Student: The surface this antibody Fv covers is a helix near the target's C terminus, together with neighbouring loops. The target is a DUF2188 domain-containing protein from Mycobacteriaceae, possibly just one domain of it.

Target: MSRPDINAGAWYLRARPDGSWDVCEPTTGEAYARVTGDPETGELRVSGDPIAGEAGAEAVRRFLRQFVP

Starting design: VH: EVQLVESGGGLVQPGGSLRLSCAASGYTIGDYIMNWVRQAPGKGLEWVGMIFPLMDIIRYNQKFKDRFTISVDKSKNTLYLQMNSLRAEDTAVYYCARTDTGNPDGHFAYWGQGTLVTVSS VL: DIQMTQSPSSLSASVGDRVTITCRASKTIDDDLAWYQQKPGKAPKLLIYSASTLESGVPSRFSGSGSGTDFTLTISSLQPEDFATYYCQQGYSNPATFGQGTKVEIK

In silico complex, binder last:
Amino acid sequence: MSRPDINAGAWYLRARPDGSWDVCEPTTGEAYARVTGDPETGELRVSGDPIAGEAGAEAVRRFLRQFVP
Amino acid sequence: EVQLVESGGGLVQPGGSLRLSCAASGYTIGDYIMNWVRQAPGKGLEWVGMIFPLMDIIRYNQKFKDRFTISVDKSKNTLYLQMNSLRAEDTAVYYCARTDTGNPDGHFAYWGQGTLVTVSS
Amino acid sequence: DIQMTQSPSSLSASVGDRVTITCRASKTIDDDLAWYQQKPGKAPKLLIYSASTLESGVPSRFSGSGSGTDFTLTISSLQPEDFATYYCQQGYSNPATFGQGTKVEIK
């Protein structure tokens, strides 16, 4: 699945080939969480660090909202 | 420099069809959300729909879903709006616009000059 | 669909005046609100996005505020080139929708 990277300010969301995003610290590139989302429903799945995960989920939710029918 | 240029507008009779084009330059159209927005004379702005080729997503304002079709020809870097079964209320200036993907709040950073469609007997 | 209601529909003002235009959404749109300026015969021009972020090249006399449902565009000192129609737009959910517009005229 082709997805764009998302710049979420304090976090950088790096798109993965499977359609998920790694929630990365932008200066080190280290991934702290993962977010998966469905552009048809807007449903999210989040794993990893709770703080990074919540921030990543909010960024992905905002991004996917543009596509939900 | 990003530029968007619409063409293909003109006079058409009710029930007719018309295809609008939006030629993009300064970027690769397939990598961005592209929109059609229209404005009836003396009226406000109305979103028609969008295409995001990178993710294979097309979305329509439901009022146009069965009559209008959005597509992209990547080789020509061009967005299209196919309009069928045209009615007098479809008379408007039609704009193409690009959504800024860096800030996913759904705003339109770049607009073409518009092309006028007049549907009249 | 999210309805966007602008107020006022039109106003008359003098150069140098502070102008305030409001926009109300029928349900929360967080800060997914843009403001556009449109002059006759021209395409809309983006002024403000994300409710309060000034677009590059837009004069600092323009500012935006608000979140949720109530939003404001302010022109701190109106200039001759600012006589135009202004639109708000939500990008929160499909379909994207616009306010009906506010025409700012010279007094």

Tutor: The structures are computed, and every change in binding is a prediction rather than a measurement. Numbering runs sequentially along each chain. H: and L: mark the binder's heavy and light chains, and unprefixed residues are the target's. Each variant is compared with the template, the best design so far.

Student: In CDR-H2, H:Arg59 forms a salt bridge with Glu40, hydrogen-bonds to the Phe67 backbone and lies against Phe67 and Pro69. Rate H:R59H: helps, hurts, or neutral?

Tutor: It hurts predicted binding badly, leaving no reliable model of the complex. Histidine is shorter and mostly uncharged, so it probably cannot bridge Glu40 and the backbone as arginine does.

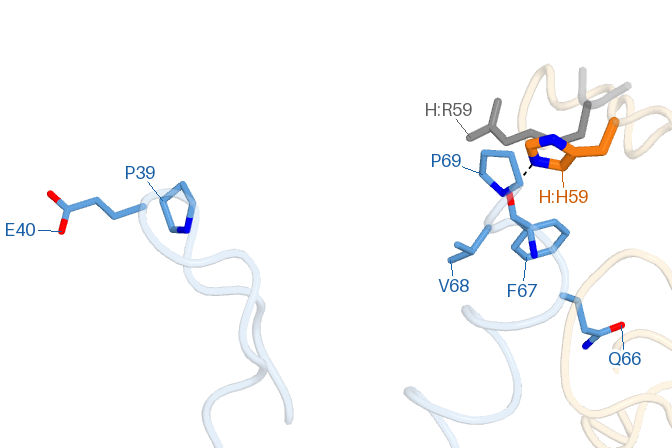
H:R59H near Glu40, Phe67 and Pro69, with the old side chain gray, the new one orange and target residues blue. Throughout, dashed lines are the polar contacts of just the one model drawn; only those that persist from model to model count as bonds in the text.

Student: L:Asn94, in CDR-L3, hydrogen-bonds to the backbone of Gln66 and Val68. Does L:N94V strengthen or weaken the complex?

Tutor: It strengthens the modelled complex and becomes the template. Valine nestles against Phe67, Val68 and Pro69, with a backbone-to-backbone hydrogen bond to Val68. H:Arg59 gives up its packing on Phe67 and Pro69, while L:Asp30 gains some on Arg65. A small nonpolar side chain seems to suit this greasy tail.

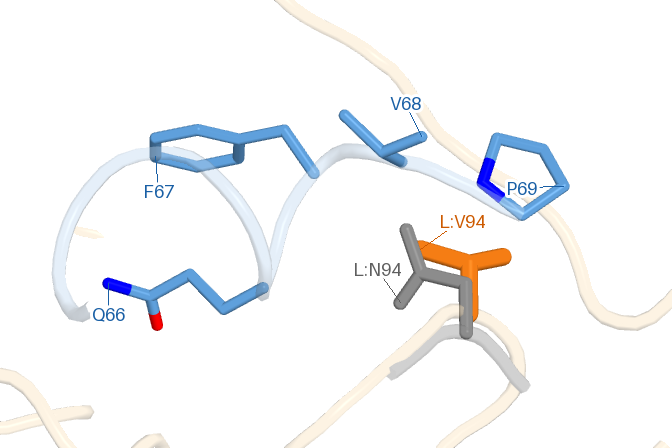
L:N94V beside Gln66, Phe67, Val68 and Pro69.

Student: H:Ile33 in CDR-H1 rests on Phe67, H:Asp105 in CDR-H3 on Arg62, and L:Val94 on that tail. Would H:I33Q + H:D105Y + L:V94T tighten or loosen the grip?

Tutor: Loosen it, by prediction. Glutamine only grazes Gln66 and Phe67, while tyrosine keeps contact with Arg62. Threonine hydrogen-bonds to the Gln66 backbone but loses valine's contacts. Making two neighbours of Phe67 polar may be the cost, though the three mutations cannot be separated.

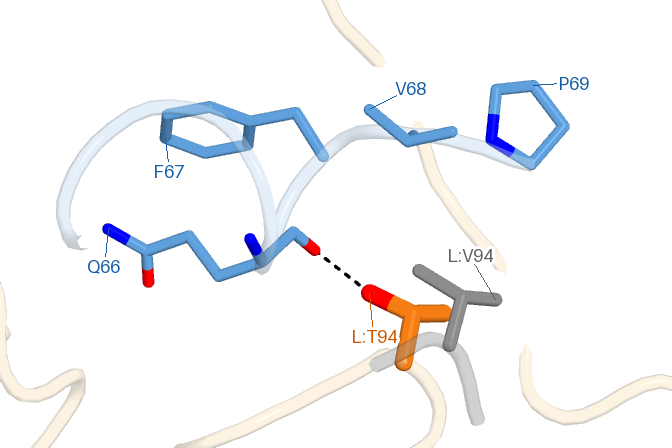
L:V94T with Gln66, Phe67, Val68 and Pro69.

Student: Within CDR-H3, H:Gly102 brushes Asn7, H:Asp105 lies against Arg62, and H:His107 has no lasting target contact. What's the verdict on H:G102L + H:D105E + H:H107N?

Tutor: Favourable: predicted binding improves, and all three enter the template. Glutamate forms a salt bridge with Arg62, plausibly through its longer reach. Leucine still only brushes Asn7, and asparagine makes no stable contact. Some contacts disappear, including L:Val94's with Pro69. The bridge is a tempting explanation, but no variant isolates it.

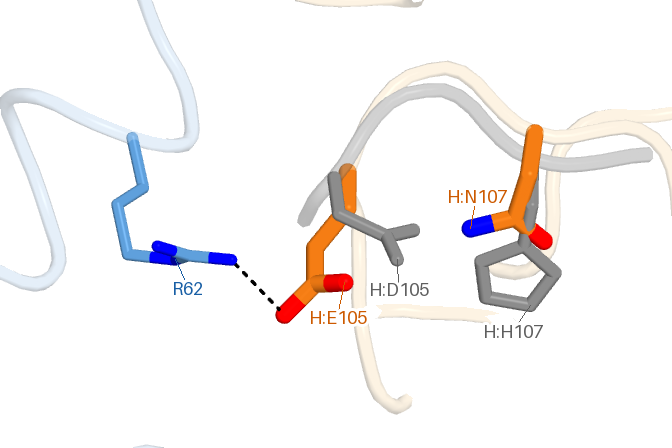
H:D105E + H:H107N, shown with Arg62.

Student: H:Arg59 holds Glu40 and the Phe67 backbone, H:Leu102 skims Asn7, and L:Asp31 in CDR-L1 pairs with Arg62. I'd welcome your opinion on whether H:R59D + H:L102M + L:D31V pushes affinity up or down.

Tutor: Far down, in the prediction, with no trustworthy placement of the binder. The template stays. Aspartate would put like charge near Glu40, and valine cannot form a salt bridge with Arg62. Either could contribute.

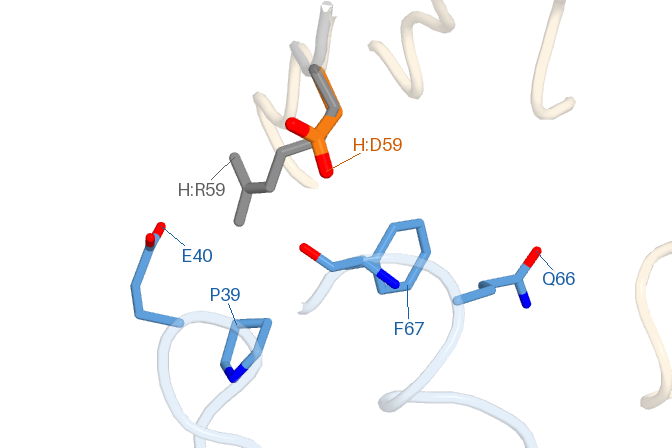
H:R59D laid onto the earlier design's pose, near Pro39, Glu40, Gln66 and Phe67.

Student: H:Gly106 hardly meets Gln66, while L:Asp30 and L:Asp31 form salt bridges with Arg65 and Arg62, respectively. How do you rate H:G106S + L:D30S + L:D31N?

Tutor: It is predicted to hurt a great deal. H:Ser106 settles against Gln66 and L:Asn31 hydrogen-bonds to Arg62, but L:Ser30 scarcely reaches either arginine. Neutral groups probably replace the two salt bridges poorly, and losing glycine may also matter.

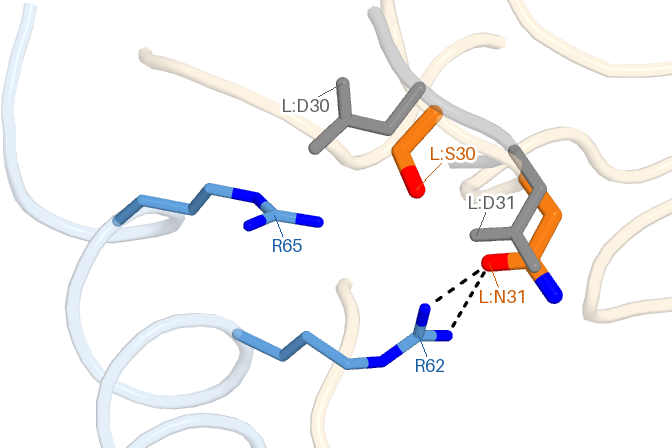
L:D30S + L:D31N facing Arg62 and Arg65.

Student: H:Leu102 is marginally in touch with Asn7, as L:Ser93 is with Arg65, Val68 and Pro69. L:Val94 sits on Phe67 and Val68. Does H:L102Q + L:S93Y + L:V94F strengthen or weaken the complex?

Tutor: It greatly weakens the computed complex. Glutamine gains a backbone hydrogen bond with Asn7, but tyrosine finds no steady partner. Phenylalanine touches Val68 and Pro69, losing Phe67 and the backbone bond to Val68. The L:Asp30 bridge to Arg65 goes too. Two aromatic rings may be too bulky for this stretch of CDR-L3.

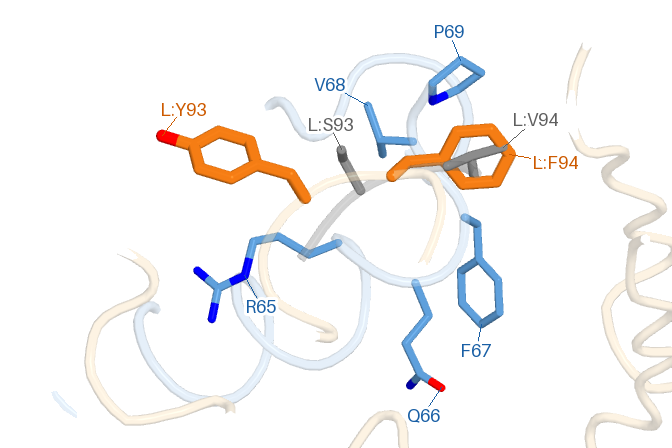
L:S93Y + L:V94F beside the stretch from Arg65 to Pro69.

Student: H:Gly106 has only that faint contact with Gln66. Would H:G106D alone tighten or loosen the grip?

Tutor: Loosen it sharply, the model suggests. Aspartate has no stable target contact, and L:Val94 loses its packing and backbone bond with Val68, although H:Phe52 picks up Phe63. Glycine may allow a loop shape or close fit that side chains disturb, which would fit the serine variant too.

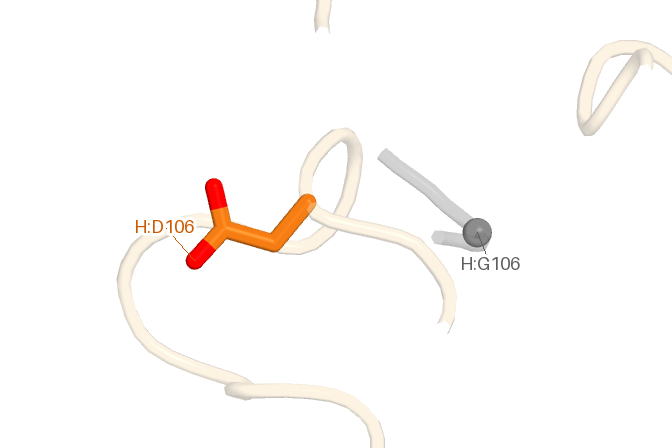
H:G106D with the old binder laid onto the new pose and no target residue close enough to draw.

Student: H:Ile33 lies on Phe67, L:Asp32 pairs with Arg65, and L:Ser50 in CDR-L2 grazes Arg62. What's the verdict on H:I33S + L:D32W + L:S50W?

Tutor: Unfavourable, with much weaker predicted binding. Serine loses Phe67. L:Trp32 lies against Arg62 and Arg65, while L:Trp50 merely grazes Arg62. L:Tyr92 gains a backbone hydrogen bond to Arg65, but both aspartate bridges to that arginine vanish. Added bulk apparently cannot repay the lost charge pairing and Phe67 contact.

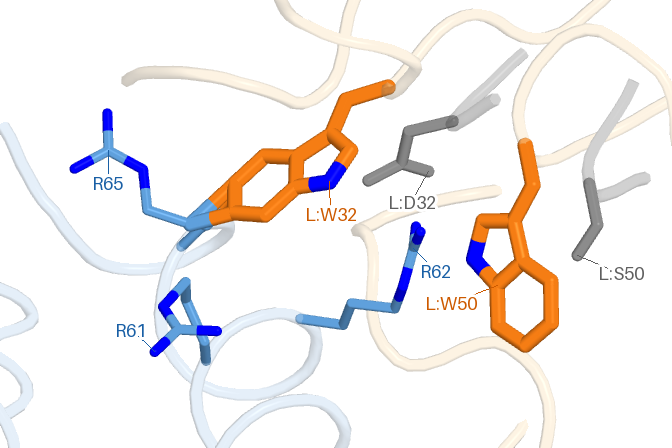
L:D32W + L:S50W near Arg61, Arg62 and Arg65.

Student: H:Met50 contacts Phe67, and H:Thr99 just reaches Gln66. H:Pro104 rests on Phe63, with a backbone hydrogen bond to Gln66. Does H:M50V + H:T99H + H:P104D push affinity up or down?

Tutor: Down, as modelled. Valine keeps Phe67, while histidine and aspartate only skim Gln66. Some packing appears elsewhere, but H:Met55 and H:Ile57 leave Pro39, and H:Arg59 loses Glu40. A charge beside nonpolar Phe63 may be unwelcome, though any of the three could be shifting CDR-H2.

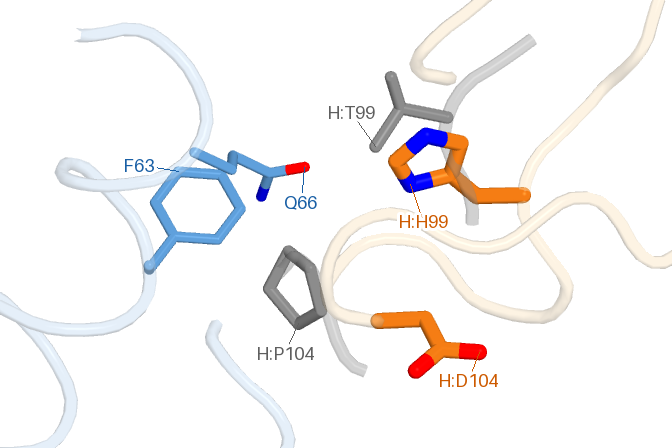
H:T99H + H:P104D with Phe63 and Gln66.

Student: H:Leu54, in CDR-H2, covers Ser2 and Pro4. Rate H:L54Q: helps, hurts, or neutral?

Tutor: It hurts the predicted binding. Glutamine retains Pro4 and hydrogen-bonds to the Ser2 backbone, and H:Pro104 gains Ile6, so the contacts alone don't explain it. Perhaps the new bond fails to repay stripping water from an amide.

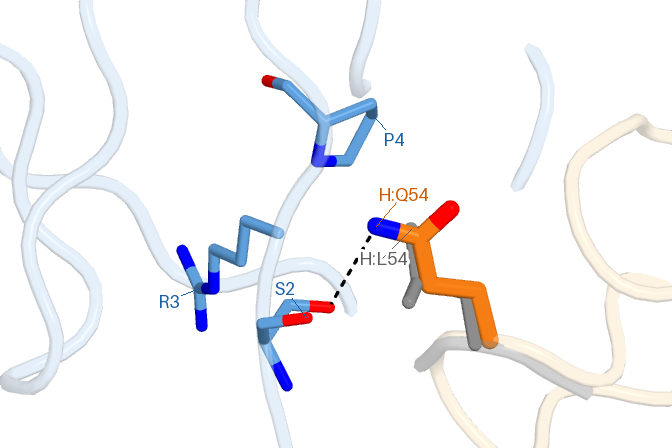
H:L54Q against Ser2, Arg3 and Pro4.

Student: H:Arg59 bonds to Glu40 and the Phe67 backbone, while H:Thr99 and H:Leu102 lightly touch Gln66 and Asn7. Does H:R59L + H:T99H + H:L102H strengthen or weaken the complex?

Tutor: It weakens it severely in the prediction, and no dependable binding arrangement emerges. Leucine can make neither of arginine's polar bonds. All three variants replacing H:Arg59 share this result, though only H:R59H isolates the position.

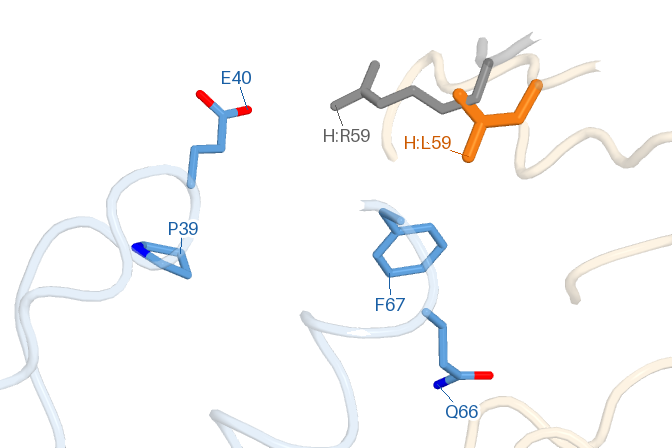
H:R59L near Pro39, Glu40, Gln66 and Phe67.

Student: H:Phe52, in CDR-H2, touches both Pro4 and Phe67. Would H:F52K tighten or loosen the grip?

Tutor: It is expected to loosen it drastically, and the modelled docking becomes uncertain. Lysine likely puts a charge among nonpolar rings while removing the flat surface that fits against them.

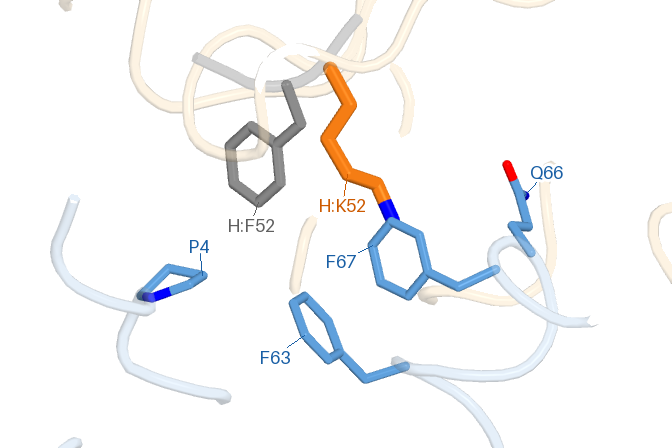
H:F52K among Pro4, Phe63, Gln66 and Phe67.

Student: H:Pro104 has its Phe63 contact and its backbone bond to Gln66. What's the verdict on H:P104Y?

Tutor: Favourable: computed binding improves, making this the template. Tyrosine gives up both contacts and lies against Ile6, while H:Phe52 takes up Phe63. The larger ring probably extends the nonpolar interface, which aspartate here could not do.

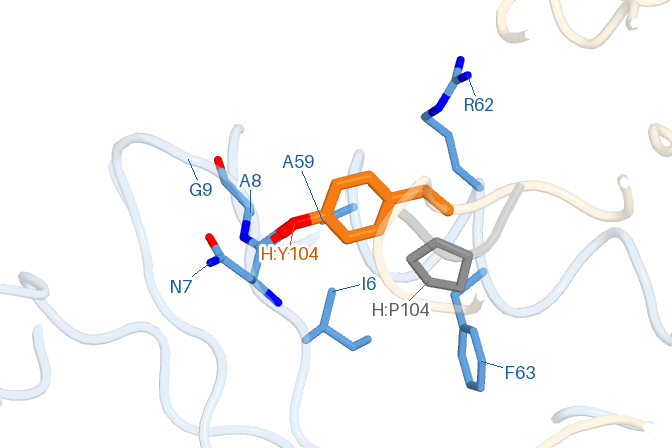
H:P104Y near Ile6, Asn7, Arg62 and Phe63.

Student: H:Tyr104 now rests on Ile6 and L:Tyr92 on Arg65, while L:Ser93 brushes Arg65, Val68 and Pro69. Your opinion on whether H:Y104S + L:Y92I + L:S93D pushes affinity up or down?

Tutor: Steeply down, by prediction. Serine loses Ile6, while isoleucine keeps Arg65. L:Asp93 forms a salt bridge with Arg65, but L:Asp32 switches from Arg65 to Arg62, and L:Val94 loses its backbone bond with Val68. The extra acid seems to reshuffle the pairing without making up for those losses.

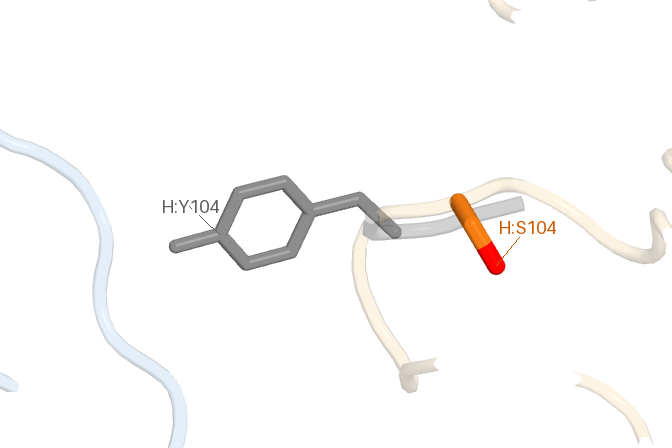
H:Y104S with the old binder laid onto the new pose and no target residue within drawing range.

Student: Which design comes out best overall?

Tutor: The one carrying H:G102L + H:P104Y + H:D105E + H:H107N + L:N94V. It is predicted to bind far better than the starting design, with a confidently modelled interface.

Final design: VH: EVQLVESGGGLVQPGGSLRLSCAASGYTIGDYIMNWVRQAPGKGLEWVGMIFPLMDIIRYNQKFKDRFTISVDKSKNTLYLQMNSLRAEDTAVYYCARTDTLNYEGNFAYWGQGTLVTVSS VL: DIQMTQSPSSLSASVGDRVTITCRASKTIDDDLAWYQQKPGKAPKLLIYSASTLESGVPSRFSGSGSGTDFTLTISSLQPEDFATYYCQQGYSVPATFGQGTKVEIK

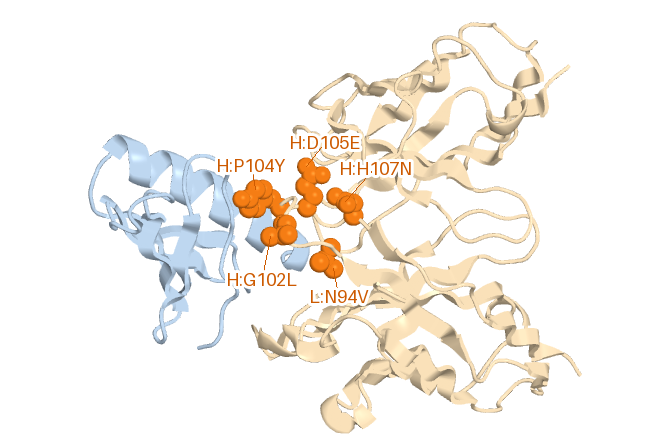
The whole final complex, with the target pale blue, the binder pale orange and side chains that differ from the start as orange spheres.

Student: So what does this target want from a binder?

Tutor: The predictions favour nonpolar cover around Phe67, Phe63, Pro4 and Pro39, supplied by H:Ile33, H:Met50, H:Phe52, H:Leu54, H:Met55 and H:Ile57. They also favour an aromatic H:Tyr104 on Ile6 and a compact L:Val94 on Phe67 and Val68.

Around that core they favour matched charges: H:Arg59 for Glu40, H:Glu105 and L:Asp31 for Arg62, and L:Asp30 and L:Asp32 for Arg65. Support for those acids comes only from combined mutations.

Single mutations argue against replacing H:Arg59 or H:Gly106, and against putting charge at H:Phe52 or polarity at H:Leu54. Less directly, the predictions discourage crowding CDR-L3 with aromatic rings or trading the CDR-L1 acids for neutral side chains.